The target is a cyclase from Prosthecochloris, possibly a single domain of it: MPFRVAITVNRSLDTPAPFDRVFGLLADVARSGSFFPKVEALTQLGGGRWKWEMERIGVGNHTLQQSVYACCYVPDRDKGTIVWTPVNGIGNAVVEGSWTVKPQHNGCNAVLFSKGSLEVNLPAFLEFLLIPIIRMEFERLVDQYVSNIERELSLPGNR

The starting binder is a minibinder of 63 residues: SIYPRLPGMTKAETRDFLTDILHKALEALQLEDRKAPDGDIAHKARLRRQIRRVRGLIAELEQ

Modelled complex:
Amino acid sequence: MPFRVAITVNRSLDTPAPFDRVFGLLADVARSGSFFPKVEALTQLGGGRWKWEMERIGVGNHTLQQSVYACCYVPDRDKGTIVWTPVNGIGNAVVEGSWTVKPQHNGCNAVLFSKGSLEVNLPAFLEFLLIPIIRMEFERLVDQYVSNIERELSLPGNR
Amino acid sequence: SIYPRLPGMTKAETRDFLTDILHKALEALQLEDRKAPDGDIAHKARLRRQIRRVRGLIAELEQ
């Protein structure tokens, strides 16, 4: 009866902030994760693993989807990447992605890739209507997340 | 009436749920059209067909 919704998001930002500040922020999962909206809990499981518990996506009094998942985060300063891969057996979503940070003439460019497969426990005849709804809501969350990070990096963070 | 397709819901609750879903789907379609007016015509046509189907179900439940 349940079905899965696949979502892929690519976003980028430019910032005057230096590489070490950008990479340091994005590699700090607790700090960078605090900019993601509608998070009920972000819990460190150890070994680079973090568990996300999201607020529900709903209409009226009905829940369409509520994500719980875990990822293992691996920073690589030499490549300028932070990569996260799924932790099996936790929750109802499989999420992976990366930030890629590259120095520029005046600051840095950072590219976000995020891919998810979200379980939806609703009747299959609604699947084709629910897919664009769930994608729209997820993309709004990611847009706010990127915007919050961009704003944070644009502050006089040399302090 | 087809209450078993949405177990635990009355006819009125089913109508209201489908109406809310429909409104959200229309919002999503408008957003897709603004971002790429000529993009993915087959996907948008399929979505419009599903919207029409759900409108029909809502109308049946209002009777």

The site is largely hydrophobic. A helical stretch of the target presents Phe125, Leu126, Phe128, Leu129, Pro132, Ile133 and Met136, with charged Glu137 and Arg140 at one end. Strand residues Val59, His62 and Leu64 and loop residues Leu122 and Pro123 lie alongside. The binder meets this surface with an N-terminal loop and two helices.

All structures and binding effects here are computed predictions, not measurements from a laboratory. Each design in this ranked series is made from the best so far, called the incumbent, and compared with it.

## Design 1: positions 25 and 51

How does changing the binder's alanine 25 to arginine and isoleucine 51 to glutamine alter recognition of the target?

Result: Predicted recognition worsens greatly. Ala25, in the first helix, rests against target Ile133, while Ile51, in the second, only grazes target Leu129. With both replaced, the binder cannot be placed reliably. Crowding by arginine is plausible, but the two effects cannot be separated. The starting binder remains the incumbent.

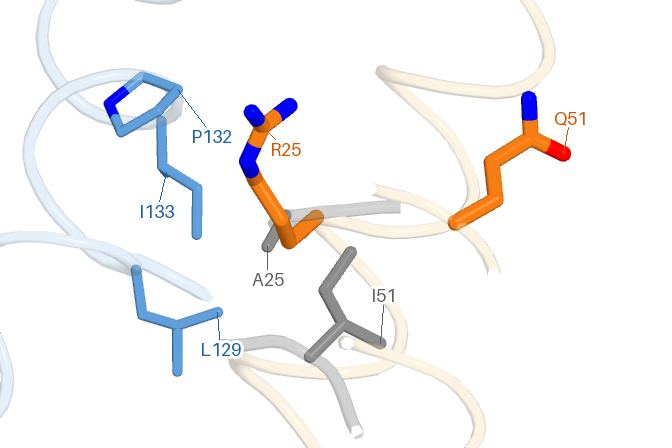
Alanine 25 to arginine and isoleucine 51 to glutamine, with old side chains gray, new ones orange, and target Leu129, Pro132 and Ile133 blue. These views use one predicted model apiece and draw its polar contacts as dashes; only those that persist from model to model count as bonds in the text.

## Design 2: position 24

Does lysine 24 to tyrosine give the binder better predicted affinity than the incumbent has?

Result: No, predicted affinity is poorer, and lysine stays. Both side chains touch target Val59, Ile133 and Met136, but tyrosine makes a hydrogen bond to target Glu137 where lysine makes a salt bridge. The charge pair may be worth more, even with the target's positive Arg140 nearby.

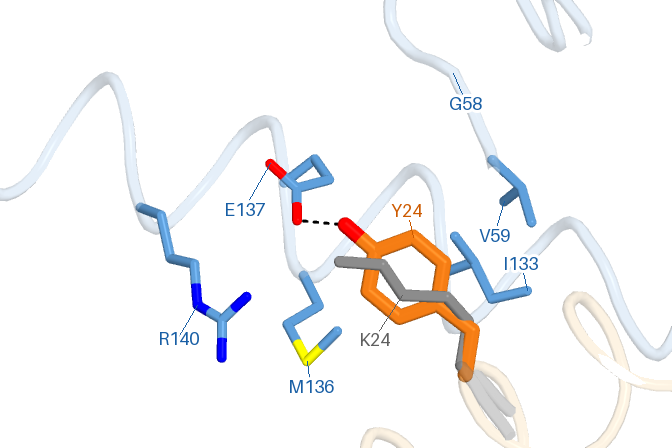
Lysine 24 to tyrosine, near target Val59, Ile133, Met136, Glu137 and Arg140.

## Design 3: position 22

Does changing the binder's leucine 22 to serine hurt or help?

Result: It helps predicted binding, and this design becomes the incumbent. Neither residue has a lasting contact with the target. Elsewhere, binder Phe17 loses target Val59 and binder Ile21 loses target Leu64, so the contacts do not explain the gain.

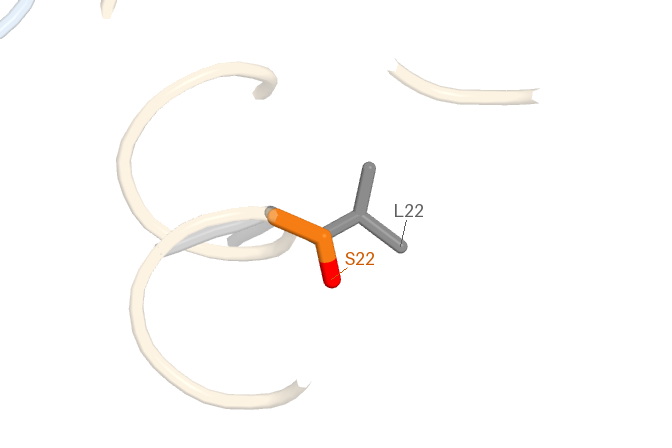
Leucine 22 to serine, with no target residue close enough to draw.

## Design 4: position 25

Is alanine 25 to isoleucine bad news for the binder?

Result: Yes, predicted binding suffers badly, and alanine stays. In the incumbent, its methyl group sits against target Leu129 and Ile133. With isoleucine, no dependable bound arrangement emerges. The helix probably lies too close to the target here to admit a branched side chain, even a hydrophobic one.

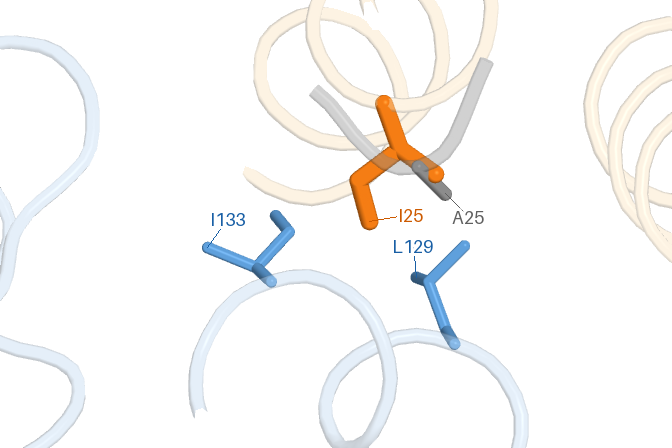
Alanine 25 to isoleucine, beside target Leu129 and Ile133.

## Design 5: position 28

Suppose the binder's alanine 28 is changed to glycine. What happens to binding?

Result: It is predicted to weaken sharply, so the incumbent stands. Alanine touches target Pro132 and Met136, and glycine holds neither. Binder Lys24 also loses target Met136 and its salt bridge to Glu137, although binder Arg53 gains target Phe125. Removing the methyl group likely leaves a gap, and glycine may also loosen the helix.

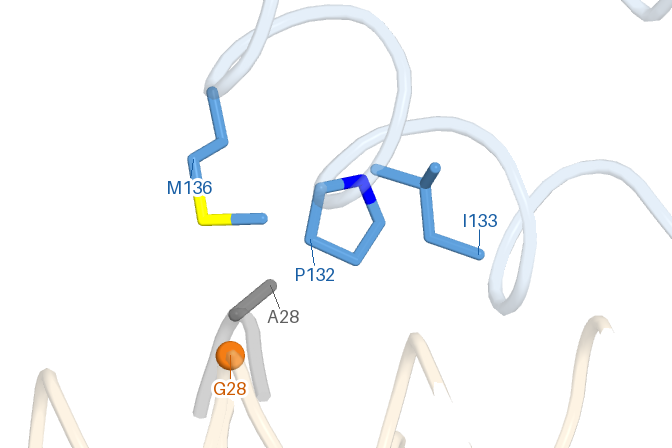
Alanine 28 to glycine, beside target Pro132, Ile133 and Met136.

## Design 6: positions 25 and 46

How do alanine 25 to arginine and arginine 46 to aspartate alter the way the binder recognises the target?

Result: Modelled recognition is far worse, and neither is kept. Arg25 touches target Leu129 and Pro132 but lacks alanine's contact with Ile133, and Asp46 gives up arginine's contact with target Phe128. Binder Lys24 and Glu27 both lose target Met136, suggesting a shifted first helix, though either substitution could contribute.

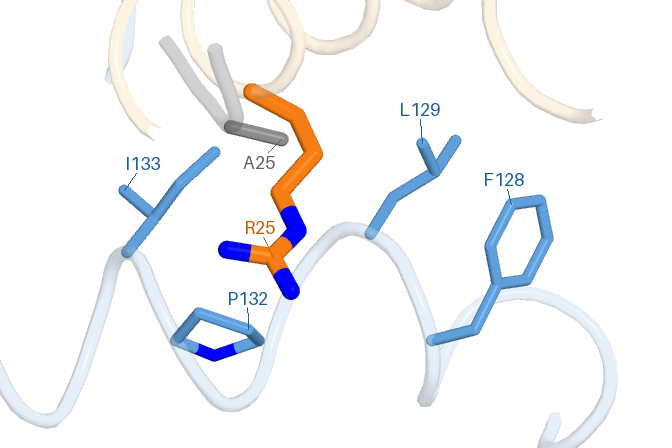
Alanine 25 to arginine, near target Phe128, Leu129, Pro132 and Ile133.

## Design 7: positions 25 and 50

Do alanine 25 to isoleucine and glutamine 50 to threonine improve the binder's computed affinity?

Result: No, computed affinity is far poorer, and both are dropped. Binder Ala25 nestles against target Leu129 and Ile133, whereas Gln50 only brushes target Phe128 and Leu129. The variant has no trustworthy placement. Isoleucine 25 does this alone, so little can be learned about threonine except that it offers no rescue.

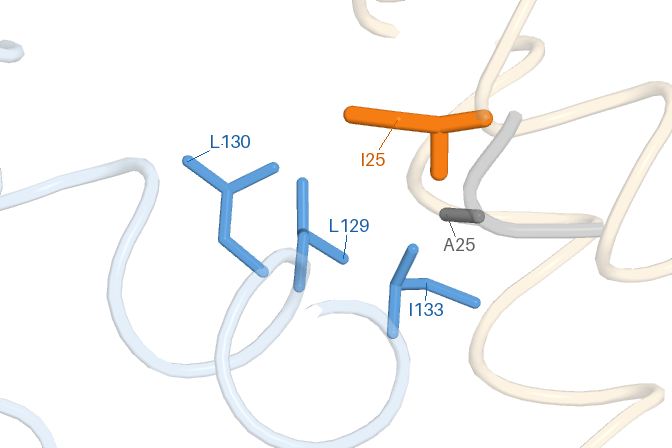
Alanine 25 to isoleucine, near target Leu129, Leu130 and Ile133.

## Design 8: position 47

Does leucine 47 to methionine, in the binder's second helix, hurt or help?

Result: It hurts predicted binding, so leucine stays. Both residues meet target Leu129 and Pro132, but binder Leu6 loses target Phe125 and binder Ile21 loses target Leu126. Flexible methionine may seat the binder less firmly than branched leucine does.

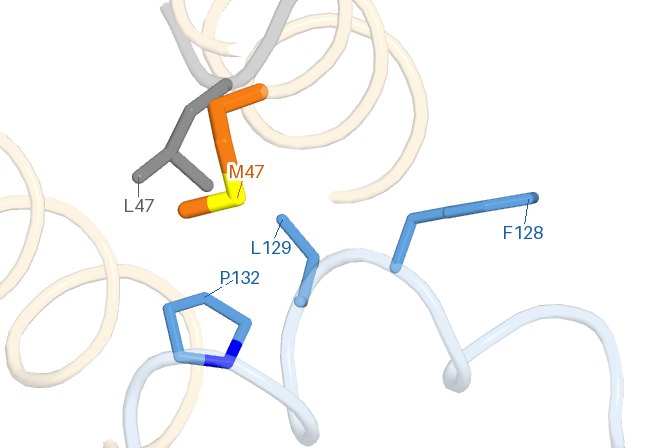
Leucine 47 to methionine, beside target Phe128, Leu129 and Pro132.

## Design 9: position 28

Does alanine 28 to arginine spell trouble for the binder?

Result: Yes, modelled binding falls steeply, and the incumbent stands. Arginine keeps alanine's contact with target Met136 but loses Pro132. Binder Leu6, Asp20 and Lys24 also shed contacts. Together with the glycine result, this suggests a space that suits a methyl group and has little room for a long, charged chain.

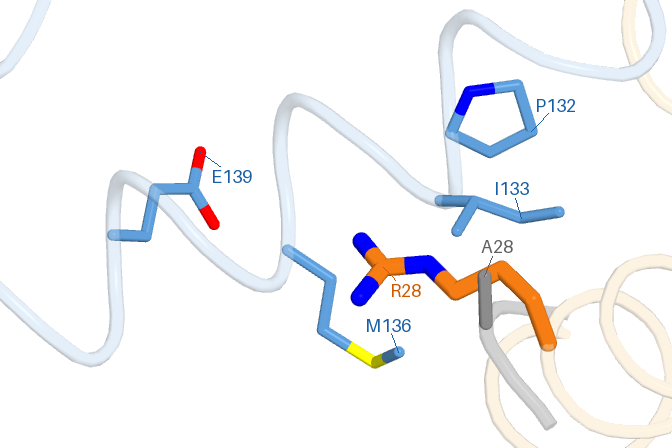
Alanine 28 to arginine, near target Pro132, Ile133, Met136 and Glu139.

## Design 10: position 57

Suppose leucine 57 to tyrosine is introduced into the binder. How does binding respond?

Result: Little change is predicted, and leucine is retained. It only skims target Phe125, and tyrosine finds no stable partner, so the larger ring appears to add nothing at this edge of the interface.

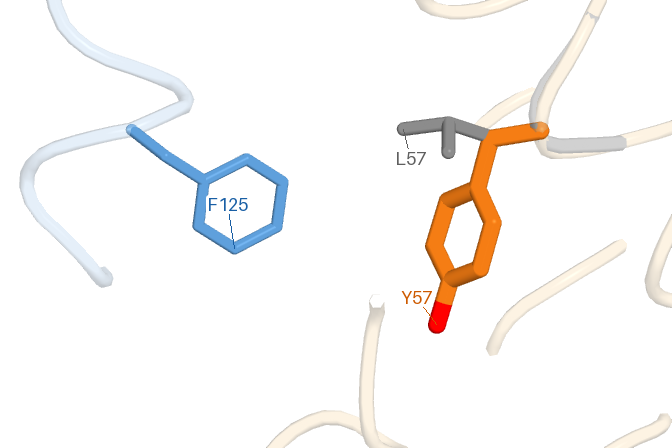
Leucine 57 to tyrosine, near target Phe125.

## Design 11: positions 46 and 54

How does changing the binder's arginine 46 to glutamate and valine 54 to isoleucine affect recognition?

Result: Predicted recognition improves, and both substitutions enter the incumbent. Position 46 touches target Phe128 with either charge. Ile54 keeps valine's contact with target Leu129 and also reaches Phe125. Binder Phe17 regains target Val59, and binder Ile21 trades target Leu126 for Leu64 and Ile133. Isoleucine's extra carbon may fill the hydrophobic interface better, but the credit belongs to the pair.

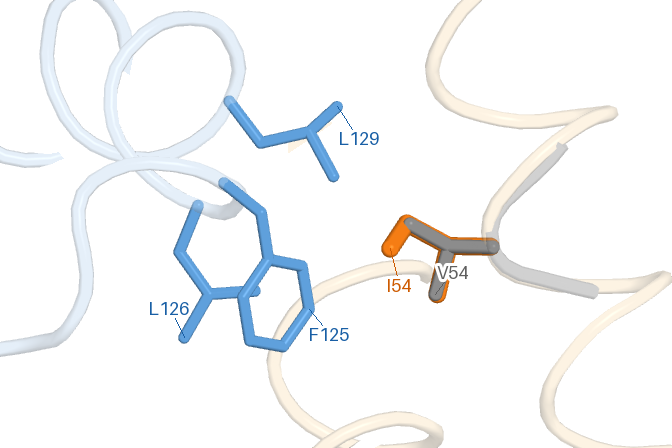
Valine 54 to isoleucine, beside target Phe125, Leu126 and Leu129.

## Design 12: position 33

Does aspartate 33 to tyrosine give the binder better expected affinity than the incumbent has?

Result: Yes, expected affinity is far better, making this the new incumbent. Neither residue makes steady contact with the target. Elsewhere, binder Leu6, Leu29 and Arg53 gain target Leu126, Pro132 and Phe128 respectively, while binder Phe17 and Ile21 lose some contacts. The effect may be indirect, through the binder's shape or seating, but the contacts leave the cause open.

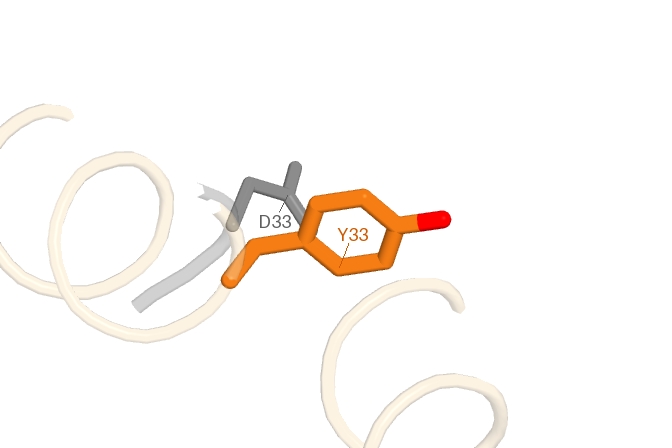
Aspartate 33 to tyrosine, with no target residue near enough to show.

## Design 13: positions 21 and 31

Do isoleucine 21 to valine and leucine 31 to tyrosine hurt or help the binder?

Result: Neither; predicted binding is about the same, and the incumbent stays. The shorter Val21 keeps target Leu129 but loses Val59, while Tyr31 meets target Met136 as leucine does. Binder Lys24 gains a salt bridge to target Glu137, so small gains and losses may cancel.

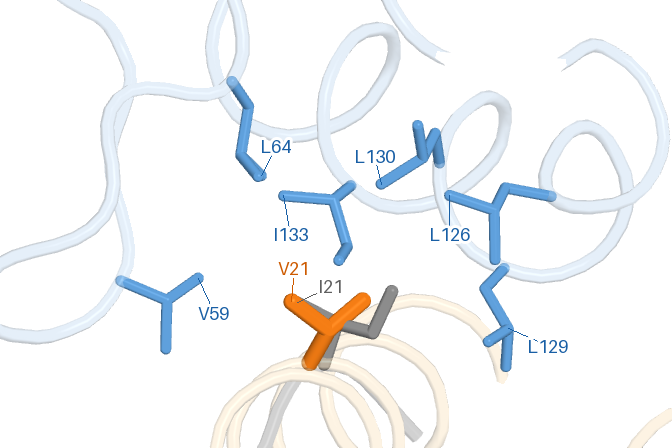
Isoleucine 21 to valine, among target residues including Val59, Leu64 and Leu129.

## Design 14: positions 4 and 53

Are proline 4 to methionine and arginine 53 to leucine bad news for the binder?

Result: No, the pair is about neutral for predicted binding, and is not carried forward. In the loop, methionine touches target Phe125 as proline does. Binder positions 53 and 54 both lose target Phe128, so those contacts are perhaps dispensable, or offset by the loop substitution.

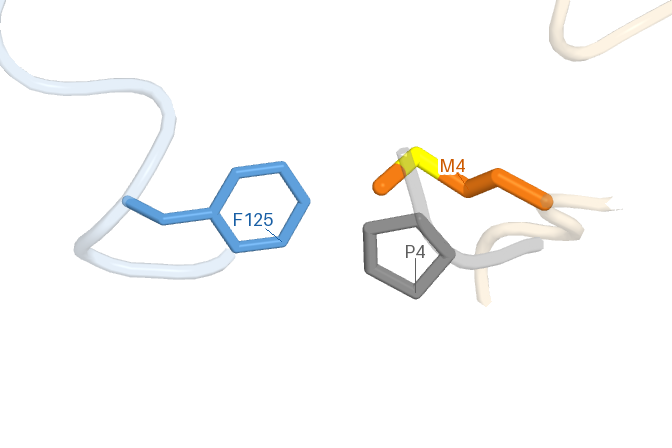
Proline 4 to methionine, beside target Phe125.

## Design 15: position 22

Suppose the binder's serine 22 is changed to alanine. What becomes of binding?

Result: It is expected to change little, and serine stays. Both residues only graze target Leu129. Binder Ile21 gains target Leu64, and binder Lys24 leaves target Val59 and Arg140 to pair with Glu137. Since alanine matches serine, the earlier advantage over leucine may reflect small size more than the hydroxyl group.

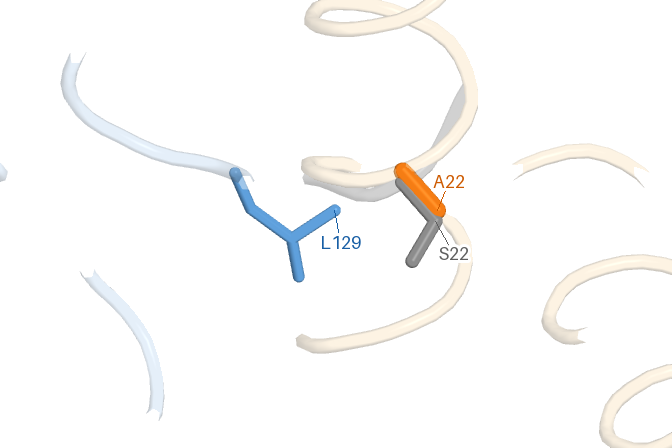
Serine 22 to alanine, near target Leu129.

## Design 16: position 21

How does isoleucine 21 to phenylalanine alter the binder's recognition of the target?

Result: Computed recognition worsens, and isoleucine stays. It touches target Val59 and Leu129, to which the ring adds Gly58, Leu64, Leu130 and Ile133. However, binder Phe17 loses target Leu64 and binder Leu57 loses target Leu129. The ring may displace its neighbours, so touching more of the target need not mean fitting it better.

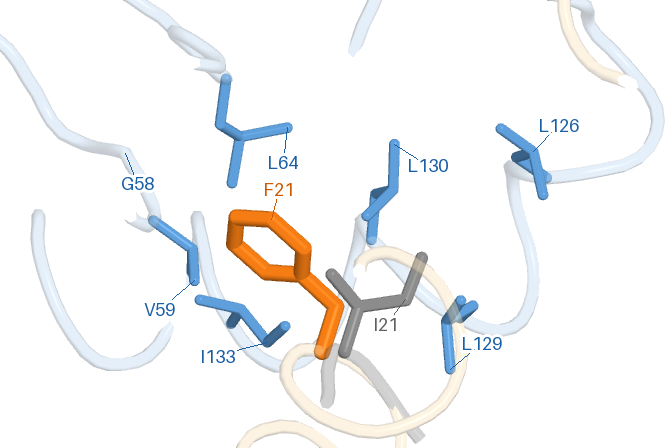
Isoleucine 21 to phenylalanine, among target residues including Val59, Leu64, Leu129 and Ile133.

## Design 17: positions 25 and 31

Do alanine 25 to leucine and leucine 31 to alanine raise the binder's predicted affinity?

Result: No, predicted affinity is far poorer, and both are dropped. Leu25 adds target Pro132 to alanine's contacts, but binder Ala28 loses that proline. Ala31 no longer reaches target Met136, and binder Glu27 loses its salt bridge to target Arg140. Crowding at position 25 would fit earlier designs, although trimming position 31 may also matter.

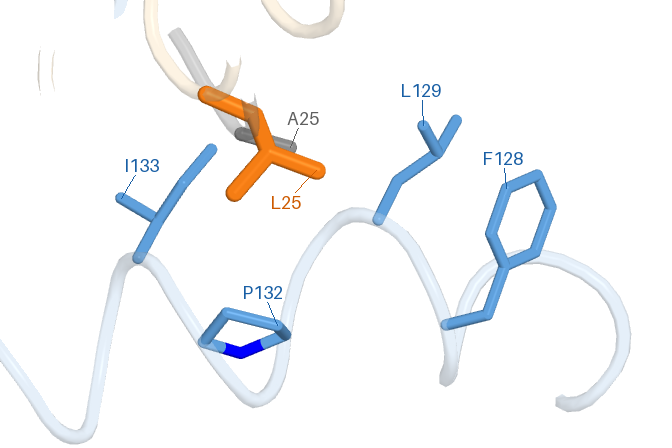
Alanine 25 to leucine, near target Phe128, Leu129, Pro132 and Ile133.

## Design 18: positions 6 and 17

Do leucine 6 to glutamate and phenylalanine 17 to glutamate hurt or help the binder?

Result: They hurt predicted binding severely, and the incumbent stands. Leu6 lies against target Pro123, Phe125 and Leu126, and Phe17 against target His62 and Leu64. With the glutamates, no convincing complex is modelled. Burying charges on this largely nonpolar surface is probably costly, though neither substitution is tested alone.

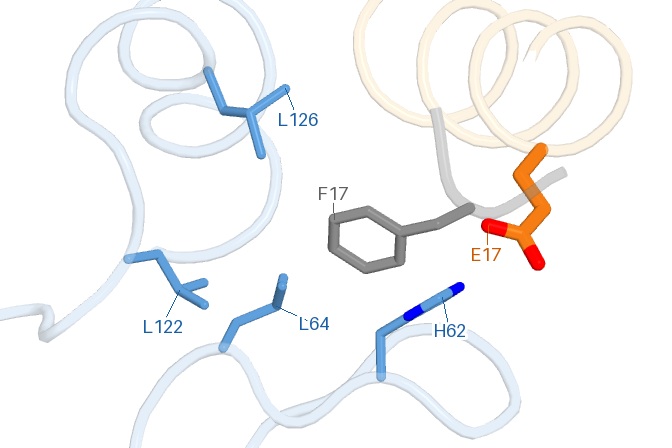
Phenylalanine 17 to glutamate, near target His62, Leu64, Leu122 and Leu126.

## What this target wants

Design 12 is the overall best, with far better predicted binding than the start and a confidently modelled interface. It carries leucine 22 to serine, aspartate 33 to tyrosine, arginine 46 to glutamate and valine 54 to isoleucine.

Its sequence is: SIYPRLPGMTKAETRDFLTDISHKALEALQLEYRKAPDGDIAHKAELRRQIRRIRGLIAELEQ

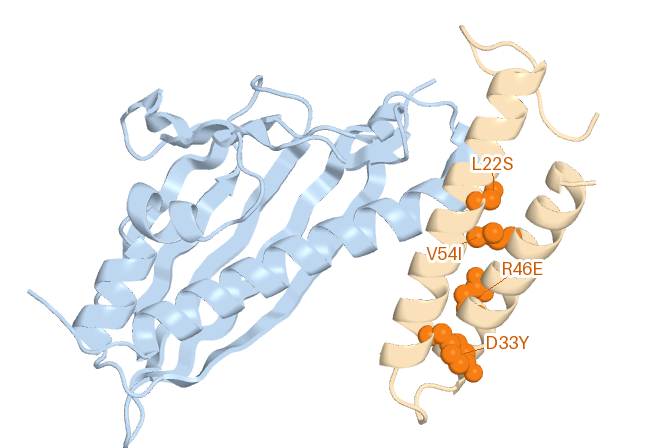
The final complex, with the target pale blue, the binder pale orange and side chains that differ from the start as orange spheres.

The predictions favor a close, hydrophobic fit along the binder's first helix. At its centre, Ala25 faces target Leu129 and Ile133, and Ala28 faces target Pro132 and Met136. Larger nonpolar binder residues surround them: Leu6 in the loop, Phe17 and Ile21 toward the target's strands, Leu29 and Leu31 farther along the helix, and Ile54 and Leu57 over target Phe128 and Leu129.

At the charged edge, the predictions prefer lysine to tyrosine at binder position 24, and Glu27 pairs with target Arg140. They also favor a small residue at binder position 22, tyrosine at 33 despite its lack of direct contact, leucine over methionine at 47, and Glu46 together with Ile54.

The binder changes predicted to be most costly are enlarging Ala25, replacing Ala28 with glycine or arginine, and putting negative charges at both 6 and 17. Phenylalanine at 21 carries a smaller predicted penalty and is also best avoided.